Researcher: The target is the tryptophan synthase alpha chain from the Bacteroidota/Chlorobiota group.

Target sequence: MSDRIRRRWEVLSKEHRKALIPYITPEFPVRGATLPVLQSLAKQGSDFIEVGVPFSDPIADGPTIQGSSEVALRNGATIPHILAAIREFRASSEIPVLLMGYVNPILRYGVDRFMQESAAAGVDGLILPDVPPEESSEVSASMRKAGLSMVCLIAPTSSDERIRMLDNLSTDFSYCVSLTGVTGAREKLGSGQNVESFLRRVQMNTKKKYVVGFGISSAAHVGAVWRMADGAVVGSALIKAMSGAGDPAEAAAAAGTFLSSLRPNGAFL

Starting minibinder: MSVKELIKEYAGFNGESLKKLKELYKNFDEEQRKIMEKAFRVYKPYLERYKKDGNIDLAIEIFLEIVIFYLYLENF

A model of the two together, with the target as the first chain:
């Protein structure tokens, strides 16, 4: 459904490249950081950017994401504020932007209002980890009406039939998560355990693209993911790299430097 | 109702997702079980829909997807 998402996948396919996808928390580590960080990540060759919608009582966030969300809320990262930053970002970039959030803030804001305003700001898709695709028919209908991509989550516990169903329900691509990212992520990414067999099952049971975001903090991790998937998502490692910045320009520089370090020899591509 | 009580309620059920749930619950440490309980609180309202349709193994499969995502965020 999203034209930016489809065009980005087409460019990557033609160039024989896989996606690099940073995740950021808006207004982290400092107020005003969102737009400069987005611009820096775009300049450093992000293929997609994921932006978290902060929530004061997240059920599922790990310590790094939760800590960054608390800072963001303290800095005034509301839905209108986040959307205003994305709208301004669109003056200089066509990189696809995905929002990742939980359903309750969206319900409080108003489902149709959120979808329409997000699309108008230039958001391309949504990741909603606390809503099963089947149980989100009102939400998914509103997403489709607004032209927003729905990104489904695939887990190692998902059967082959379930993976095929999730692939069909995803608008443009799916997001694969793993248990090995919970208890020893760095050593399990390259070990050839259930990560490789899981992603082989995903490959065999999907027609659309799929991305992976577990335990990625180095160029070696990105390279390993790119051999098995269509894209690599980098979350808490990027957030940690920015955490010491004292102003928006420092945050943007730290983000850009970290993203650049994920490529071999600093190569832009 | 807790995840432990869910497992007991369906102890006689023979499904692949229930087997995975039992194995994960058995092997999880205390912190991982707490995260599983958090995921269950989110999922619990949906469970009744799948029970009505007789699709309990699918319901558990979907629950496990939420659990895995919550655990993934610990290391994201």
């Amino acid at each position: 459904m999203s034209d930016r998402i489809r065009r980005r996948w087409e460019v990557l396919s033609k160039e024989h490249r896989k996606a690099l996808i940073p995740y950021i928390t808006p207004e982290f580590p400092v107020r005003g950081a969102t737009l400069p960080v987005l611009q820096s990540l775009a300049k450093q060759g992000s293929d997609f950017i994921e932006v978290g919608v902060p929530f004061s009582d997240p059920i599922a966030d790990g310590p790094t994401i939760q800590g960054s969300s608390e800072v963001a809320l303290r800095n005034g990262a509301t839905i209108p504020h986040i959307l205003a930053a994305i709208r301004e970002f669109r003056a200089s970039s066509e990189i696809p932007v995905l929002l990742m959030g939980y359903v309750n803030p969206i319900l409080r804001y108003g489902v149709d209002r959120f979808m329409q305003e997000s699309a108008a700001a230039g958001v391309d898709g949504l990741i909603l980890p606390d809503v099963p695709p089947e149980e989100s028919s009102e939400v998914s209908a509103s997403m489709r009406k607004a032209g927003l991509s729905m990104v489904c989550l695939i887990a190692p516990t998902s059967s082959d039939e379930r993976i095929r169903m999730l692939d069909n329900l995803s608008t443009d691509f799916s997001y694969c998560v793993s248990l090995t990212g919970v208890t020893g992520a760095r050593e399990k990414l390259g070990s050839g355990q259930n990560v490789e067999s899981f992603l082989r099952r995903v490959q065999m049971n999907t027609k659309k693209k799929y991305v992976v975001g577990f335990g990625i903090s180095s160029a070696a991790h990105v390279g390993a993911v790119w051999r098995m998937a269509d894209g690599a998502v980098v979350g808490s490692a990027l957030i940690k790299a920015m955490s010491g910045a004292g102003d928006p320009a420092e945050a943007a520089a730290a983000a850009g430097t970290f993203l650049s370090s994920l490529r071999p020899n600093g190569a832009f591509l | 109702m807790s995840v432990k009580e869910l497992i007991k309620e369906y102890a006689g059920f023979n499904g692949e997702s229930l087997k995975k749930l039992k194995e994960l619950y058995k092997n999880f440490d205390e912190e991982q079980r707490k995260i599983m309980e958090k995921a269950f609180r989110v999922y619990k309202p949906y469970l009744e829909r799948y029970k009505k349709d007789g699709n309990i193994d699918l319901a558990i499969e979907i629950f496990l997807e939420i659990v895995i995502f919550y655990l993934y965020l610990e290391n994201f």

Modeller: All structures and binding outcomes here are computed predictions, not measurements.

Researcher: Binder V42 rests on target I59, while E61 hydrogen-bonds to target S159 and touches R162. Does V42Y/E61F hurt or help binding?

Modeller: It is predicted to hurt badly, so the starting design remains our reference. The binder shifts, with Y42 against target N104 and F61 still on target R162. Extra bulk and lost hydrogen bonding may both contribute.

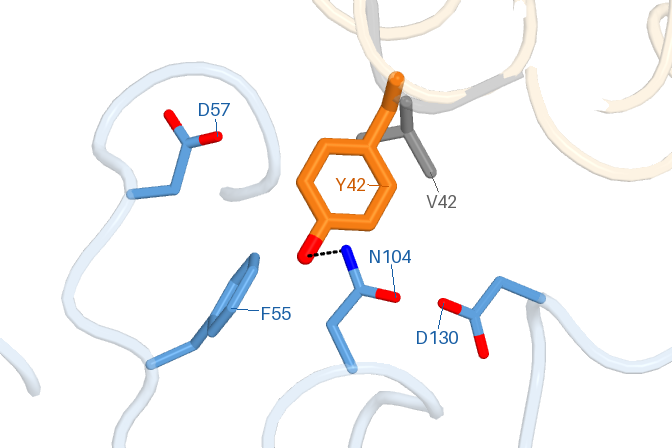
V42Y near target D57, N104 and D130, with the old binder overlaid on the new pose, the old side chain gray, the new orange and target residues blue. Only one of the repeated predictions is pictured each time, with dashes for its possible hydrogen bonds; the discussion ignores those that don't recur across predictions.

Researcher: Binder S17 has no steady contact, and L73 only grazes the target around G62 and M100. Would switching to S17N/L73F improve our hit?

Modeller: Yes, a predicted improvement, and it becomes the reference. On helix 4, F73 nestles against target M100, P129, L153 and Y175, with a backbone hydrogen bond to G62. N17 merely brushes target T157. The ring plausibly fills a hydrophobic pocket, though neither mutation is tested alone.

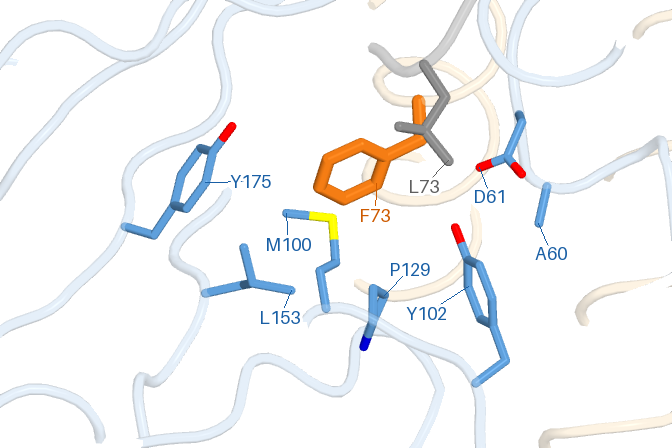
L73F among target M100, P129, L153 and Y175.

Researcher: Binder R49 forms a salt bridge with target E135, and L58 skims target R162. Is R49W/L58A an improvement over the reference?

Modeller: No, it is predicted to be on par, so the reference stays. Neither new residue holds a contact, suggesting that this salt bridge is dispensable.

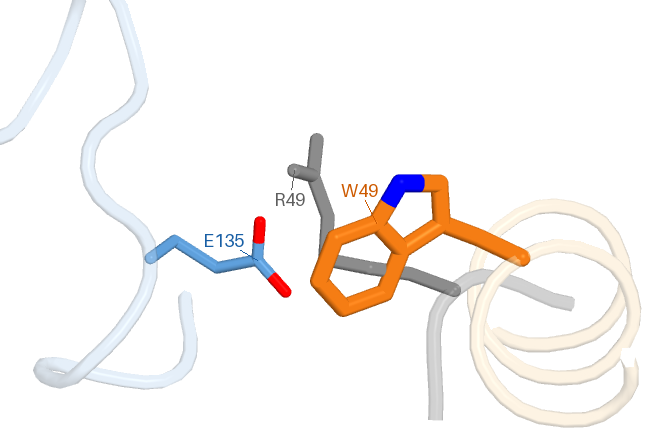
R49W with target E135.

Researcher: R49S/E65L changes that arginine along with binder E65, which touches target A155, hydrogen-bonds to S158 and pairs with R162. Does it hurt or help?

Modeller: It hurts predicted binding severely. S49 has no steady partner, and L65 meets target L153 in a shifted pose. Since losing R49 was tolerated before, the likelier cause is that leucine cannot replace glutamate's charge and hydrogen bonding.

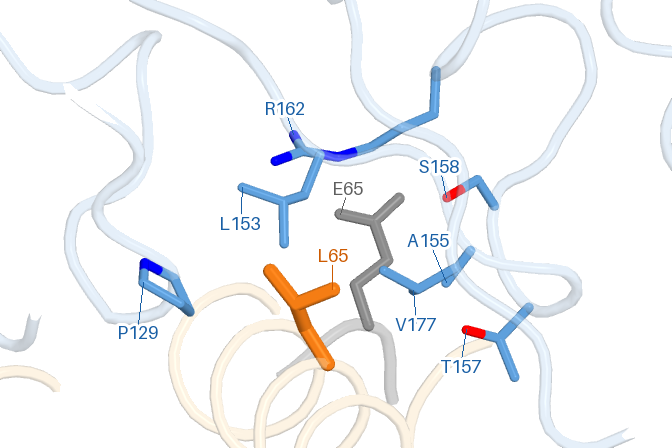
E65L near target L153, S158 and R162.

Researcher: Binder L24 leans on target L189. Would L24E/R49K, which again alters the partner of target E135, improve our hit?

Modeller: No, it is modelled as a lateral change and is not kept. E24 touches target T157 and hydrogen-bonds to the backbone of G190 and S191, while K49 disengages. The polar gains may simply offset the losses.

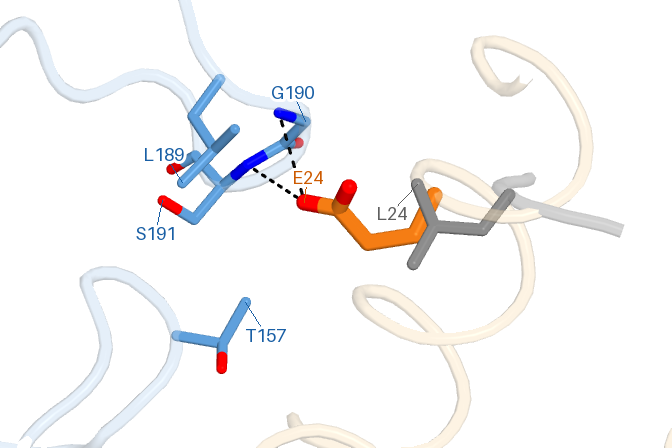
L24E near target T157, L189, G190 and S191.

Researcher: Binder G15, in a loop, has no steady contact, and K38, on helix 3, lies against target I59. Does G15S/K38E improve on the reference?

Modeller: Yes, predicted binding improves, and both mutations carry forward. E38 touches target P63 and hydrogen-bonds to the T64 backbone, while binder Y70 gains a hydrogen bond to target D130. A better fit against that target loop may help, though S15, still unengaged, could act indirectly.

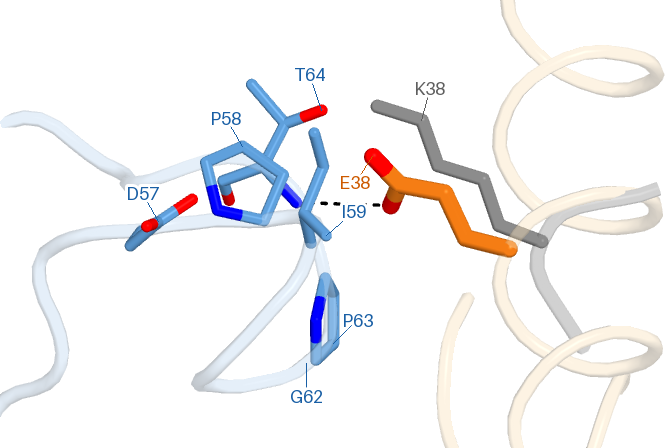
K38E beside target I59, P63 and T64.

Researcher: Binder E65 engages target A155, S158 and R162, and I66 grazes target P129 and D130. Does E65D/I66Q hurt or help?

Modeller: It hurts, by prediction. D65 keeps the polar interactions but loses target A155, and Q66 hydrogen-bonds to the target's P129 backbone. Either shorter reach or a polar replacement for isoleucine could be responsible.

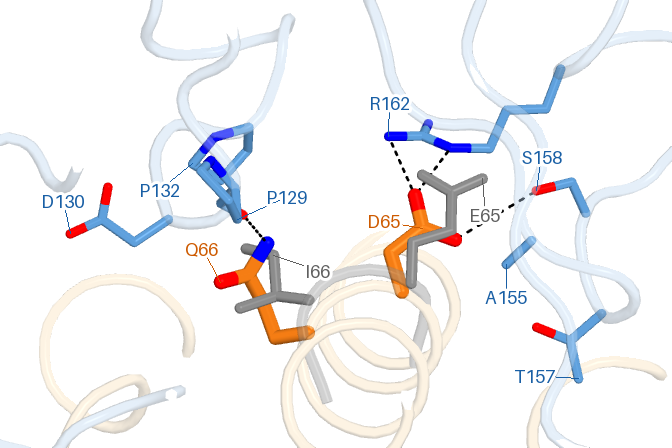
E65D/I66Q near target P129, A155, S158 and R162.

Researcher: Binder F69 sits among target P129, L153, I154, A155 and V177. Y72 hydrogen-bonds to target Y175 and touches V177 and G213. Would F69M/Y72T improve our hit?

Modeller: No, a large predicted setback. The pose moves, M69 retains only target P129 and L153, and T72 touches target V177 and bonds to the S178 backbone. Removing both rings probably underfills this largely hydrophobic surface.

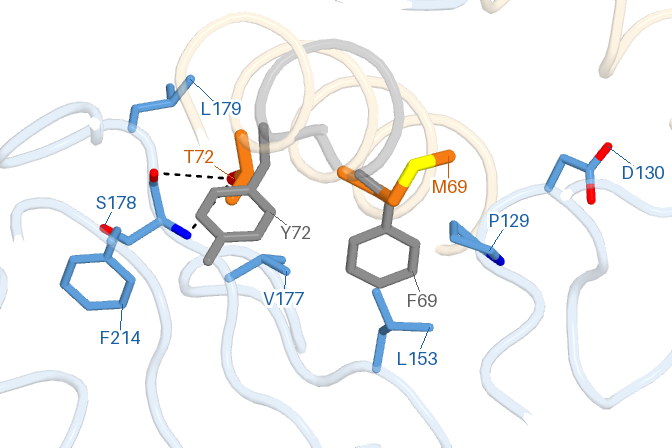
F69M/Y72T near target P129, L153, V177 and S178.

Researcher: Binder Q32 now lacks a steady partner, and I66 only skims target P129 and D130. Is Q32H/I66A better than the reference?

Modeller: No, it is a predicted step backward. H32 brushes target V182, and A66 holds no contact. Such light contacts explain little; perhaps isoleucine supports the binder's own helix packing.

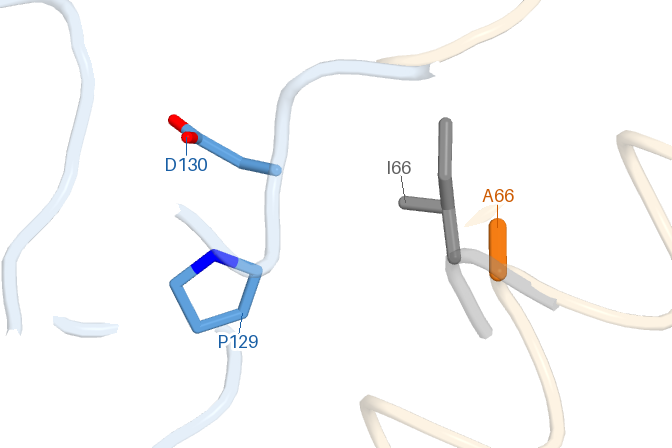
I66A with target P129 and D130.

Researcher: Binder Y70 touches target P63 and Y102 and bonds to D130. F76 lies on target Y23 and G235, its backbone bonding to S68. Does Y70K/F76L hurt or help?

Modeller: Neither, in the prediction, so the reference stands. K70 keeps only target Y102, while L76 covers target Y23, G235 and S236. Neither ring appears essential.

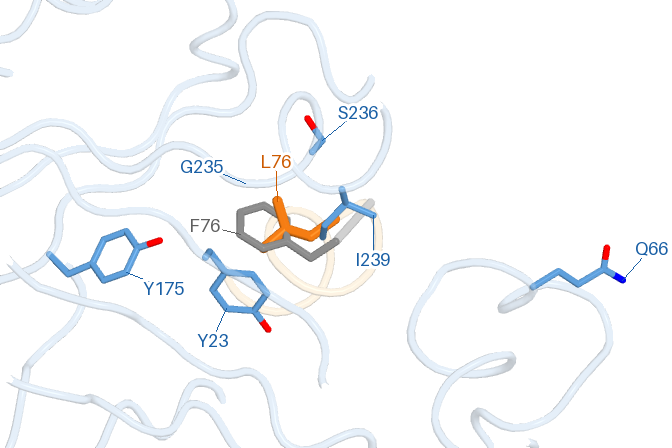
F76L near target Y23, G235 and S236.

Researcher: Binder I62 contacts target P132 and R162, and Y72 has its hydrogen bond to target Y175. Would adopting I62A/Y72F improve our hit?

Modeller: No, the predicted move is sideways, and it is not kept. The pose shifts and A62 makes only glancing contacts, but F72 lies against target Y175, V177, G213 and F214. The ring seems to matter more than its hydroxyl.

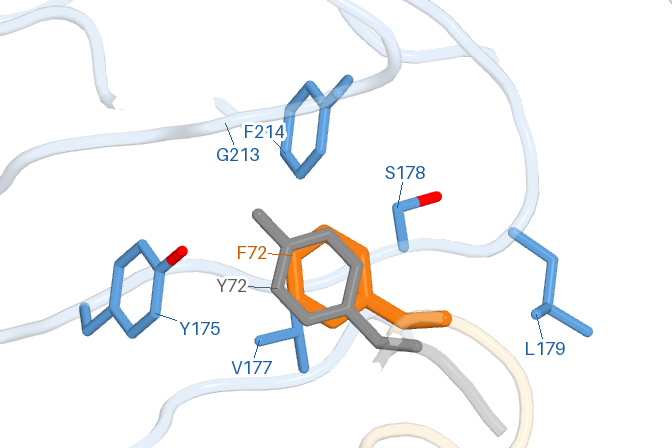
Y72F among target Y175, V177, G213 and F214.

Researcher: Binder R41 brushes target P58 and I59, and E74 rests on target Q66. Is R41N/E74D an improvement?

Modeller: No, predicted binding is level, and the reference is unchanged. N41 loses contact and D74 just reaches target T64 and Q66, suggesting that both positions are peripheral.

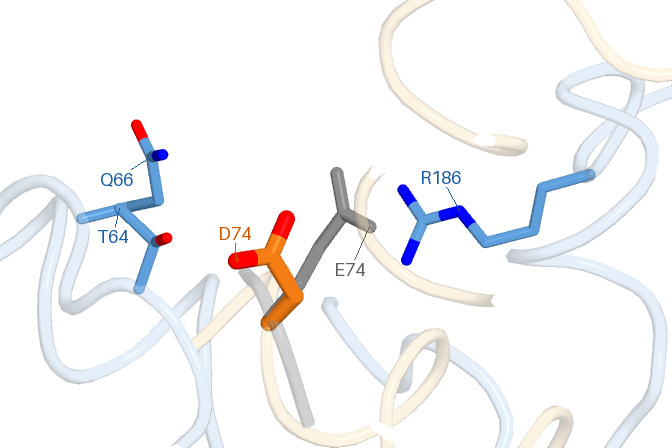
E74D near target T64 and Q66.

Researcher: R49Y/Y72N replaces the binder's salt bridge partner for target E135 and its ring against target Y175, V177 and G213. Does that hurt or help?

Modeller: It is predicted to hurt greatly. In a shifted pose, Y49 is unengaged, while N72 touches target V177 and bonds to the S178 backbone, as threonine did. Position 49 has tolerated change, so the missing ring at 72 is the likelier cause.

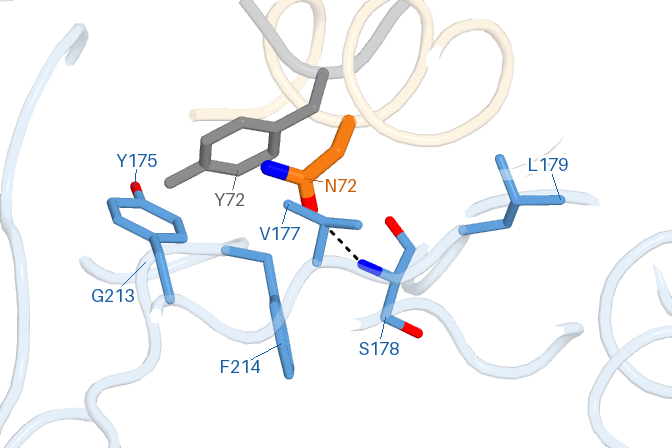
Y72N near target Y175, V177 and S178.

Researcher: Binder E61 bonds to the side chain and backbone of target S159, and E74 touches target Q66. Would E61D/E74Q improve our hit?

Modeller: No, a predicted setback. D61 still touches target R162 but loses S159, and Q74 moves to target G62. Aspartate may be too short for that hydrogen bonding, though its effect is not isolated.

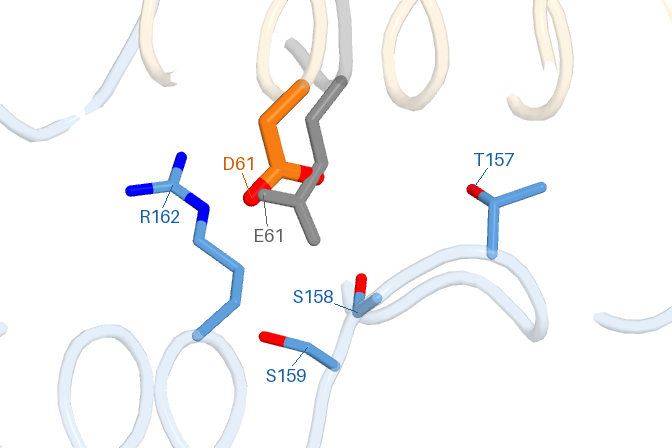
E61D near target S159 and R162.

Researcher: F69L/E74S changes the binder's ring among target P129, L153, I154, A155 and V177, plus its contact with Q66. Does this mutant beat the reference?

Modeller: No, it is modelled as a big step backward. The binder shifts, L69 keeps only target L153 and V177, and S74 makes a backbone hydrogen bond with target A60. Leucine is hydrophobic but probably cannot span the patch as phenylalanine does.

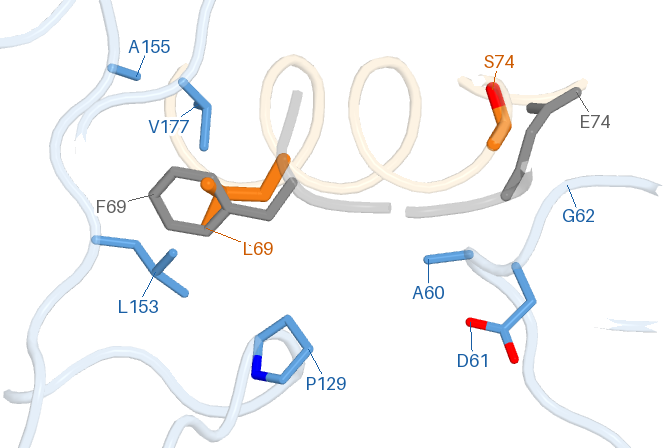
F69L/E74S near target A60, L153 and V177.

Researcher: Binder E38 engages target P63 and T64, and V42 now sits against target D130. Does E38T/V42L hurt or help?

Modeller: It hurts predicted binding. Both new residues settle on target I59 as the pose moves, and binder F69 loses target I154 and A155. Changes on helix 3 may thus unseat helix 4.

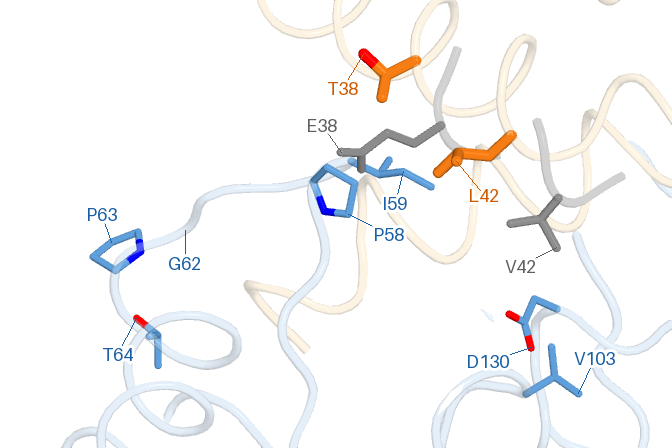
E38T/V42L near target I59, P63, T64 and D130.

Researcher: Binder I62 touches target P132 and R162, while E65 holds target S158 and R162. Would I62V/E65F improve our hit?

Modeller: No, a severe predicted setback. V62 keeps target P132, and F65 lies against target P129, L153 and A155 in an altered pose. As with leucine there, hydrophobic contact apparently cannot replace the acid's polar interactions.

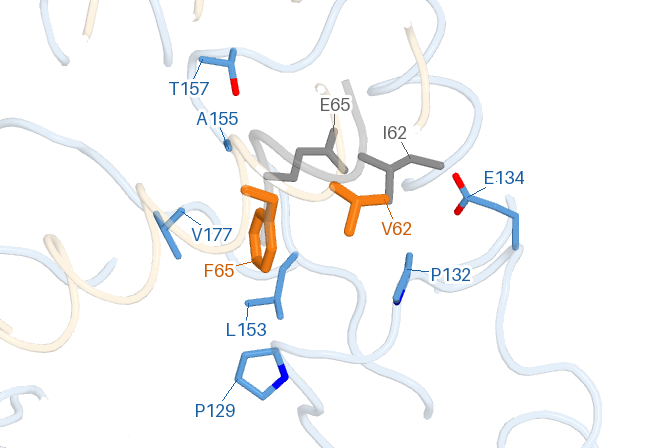
I62V/E65F near target P129, P132, L153 and A155.

Researcher: Which design is best overall?

Modeller: The predictions favor S17N/L73F combined with G15S/K38E, which ranks above the start and has a confidently modelled interface.

Final sequence: MSVKELIKEYAGFNSENLKKLKELYKNFDEEQRKIMEEAFRVYKPYLERYKKDGNIDLAIEIFLEIVIFYLYFENF

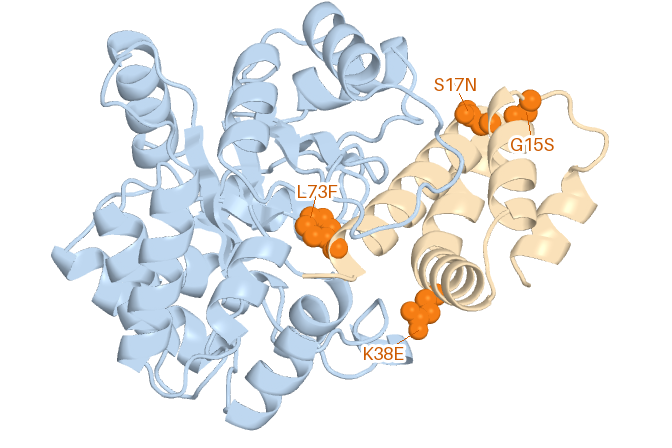
The final complex, with the target pale blue, the binder pale orange and the G15S/S17N/K38E/L73F side chains as orange spheres.

Researcher: What does this target want from a binder?

Modeller: The mutations come in pairs, so individual roles are inferred. The predictions favor an aromatic face on binder helix 4: phenylalanine at 69 and 73 and tyrosine or phenylalanine at 72, covering target M100, P129, L153, Y175 and V177. Beside it, they favor glutamates at binder 61 and 65, long enough to engage target S158, S159 and R162.

Binder E38, V42 and I66 are worth keeping, although some mutants lose E38's contacts with target P63 and T64 at no predicted cost. Binder positions 41, 49, 62, 70 and 76 look more forgiving. The changes to avoid are hydrophobic or shorter residues at 61 and 65, extra bulk at 42, and loss of the ring at 69 or 72.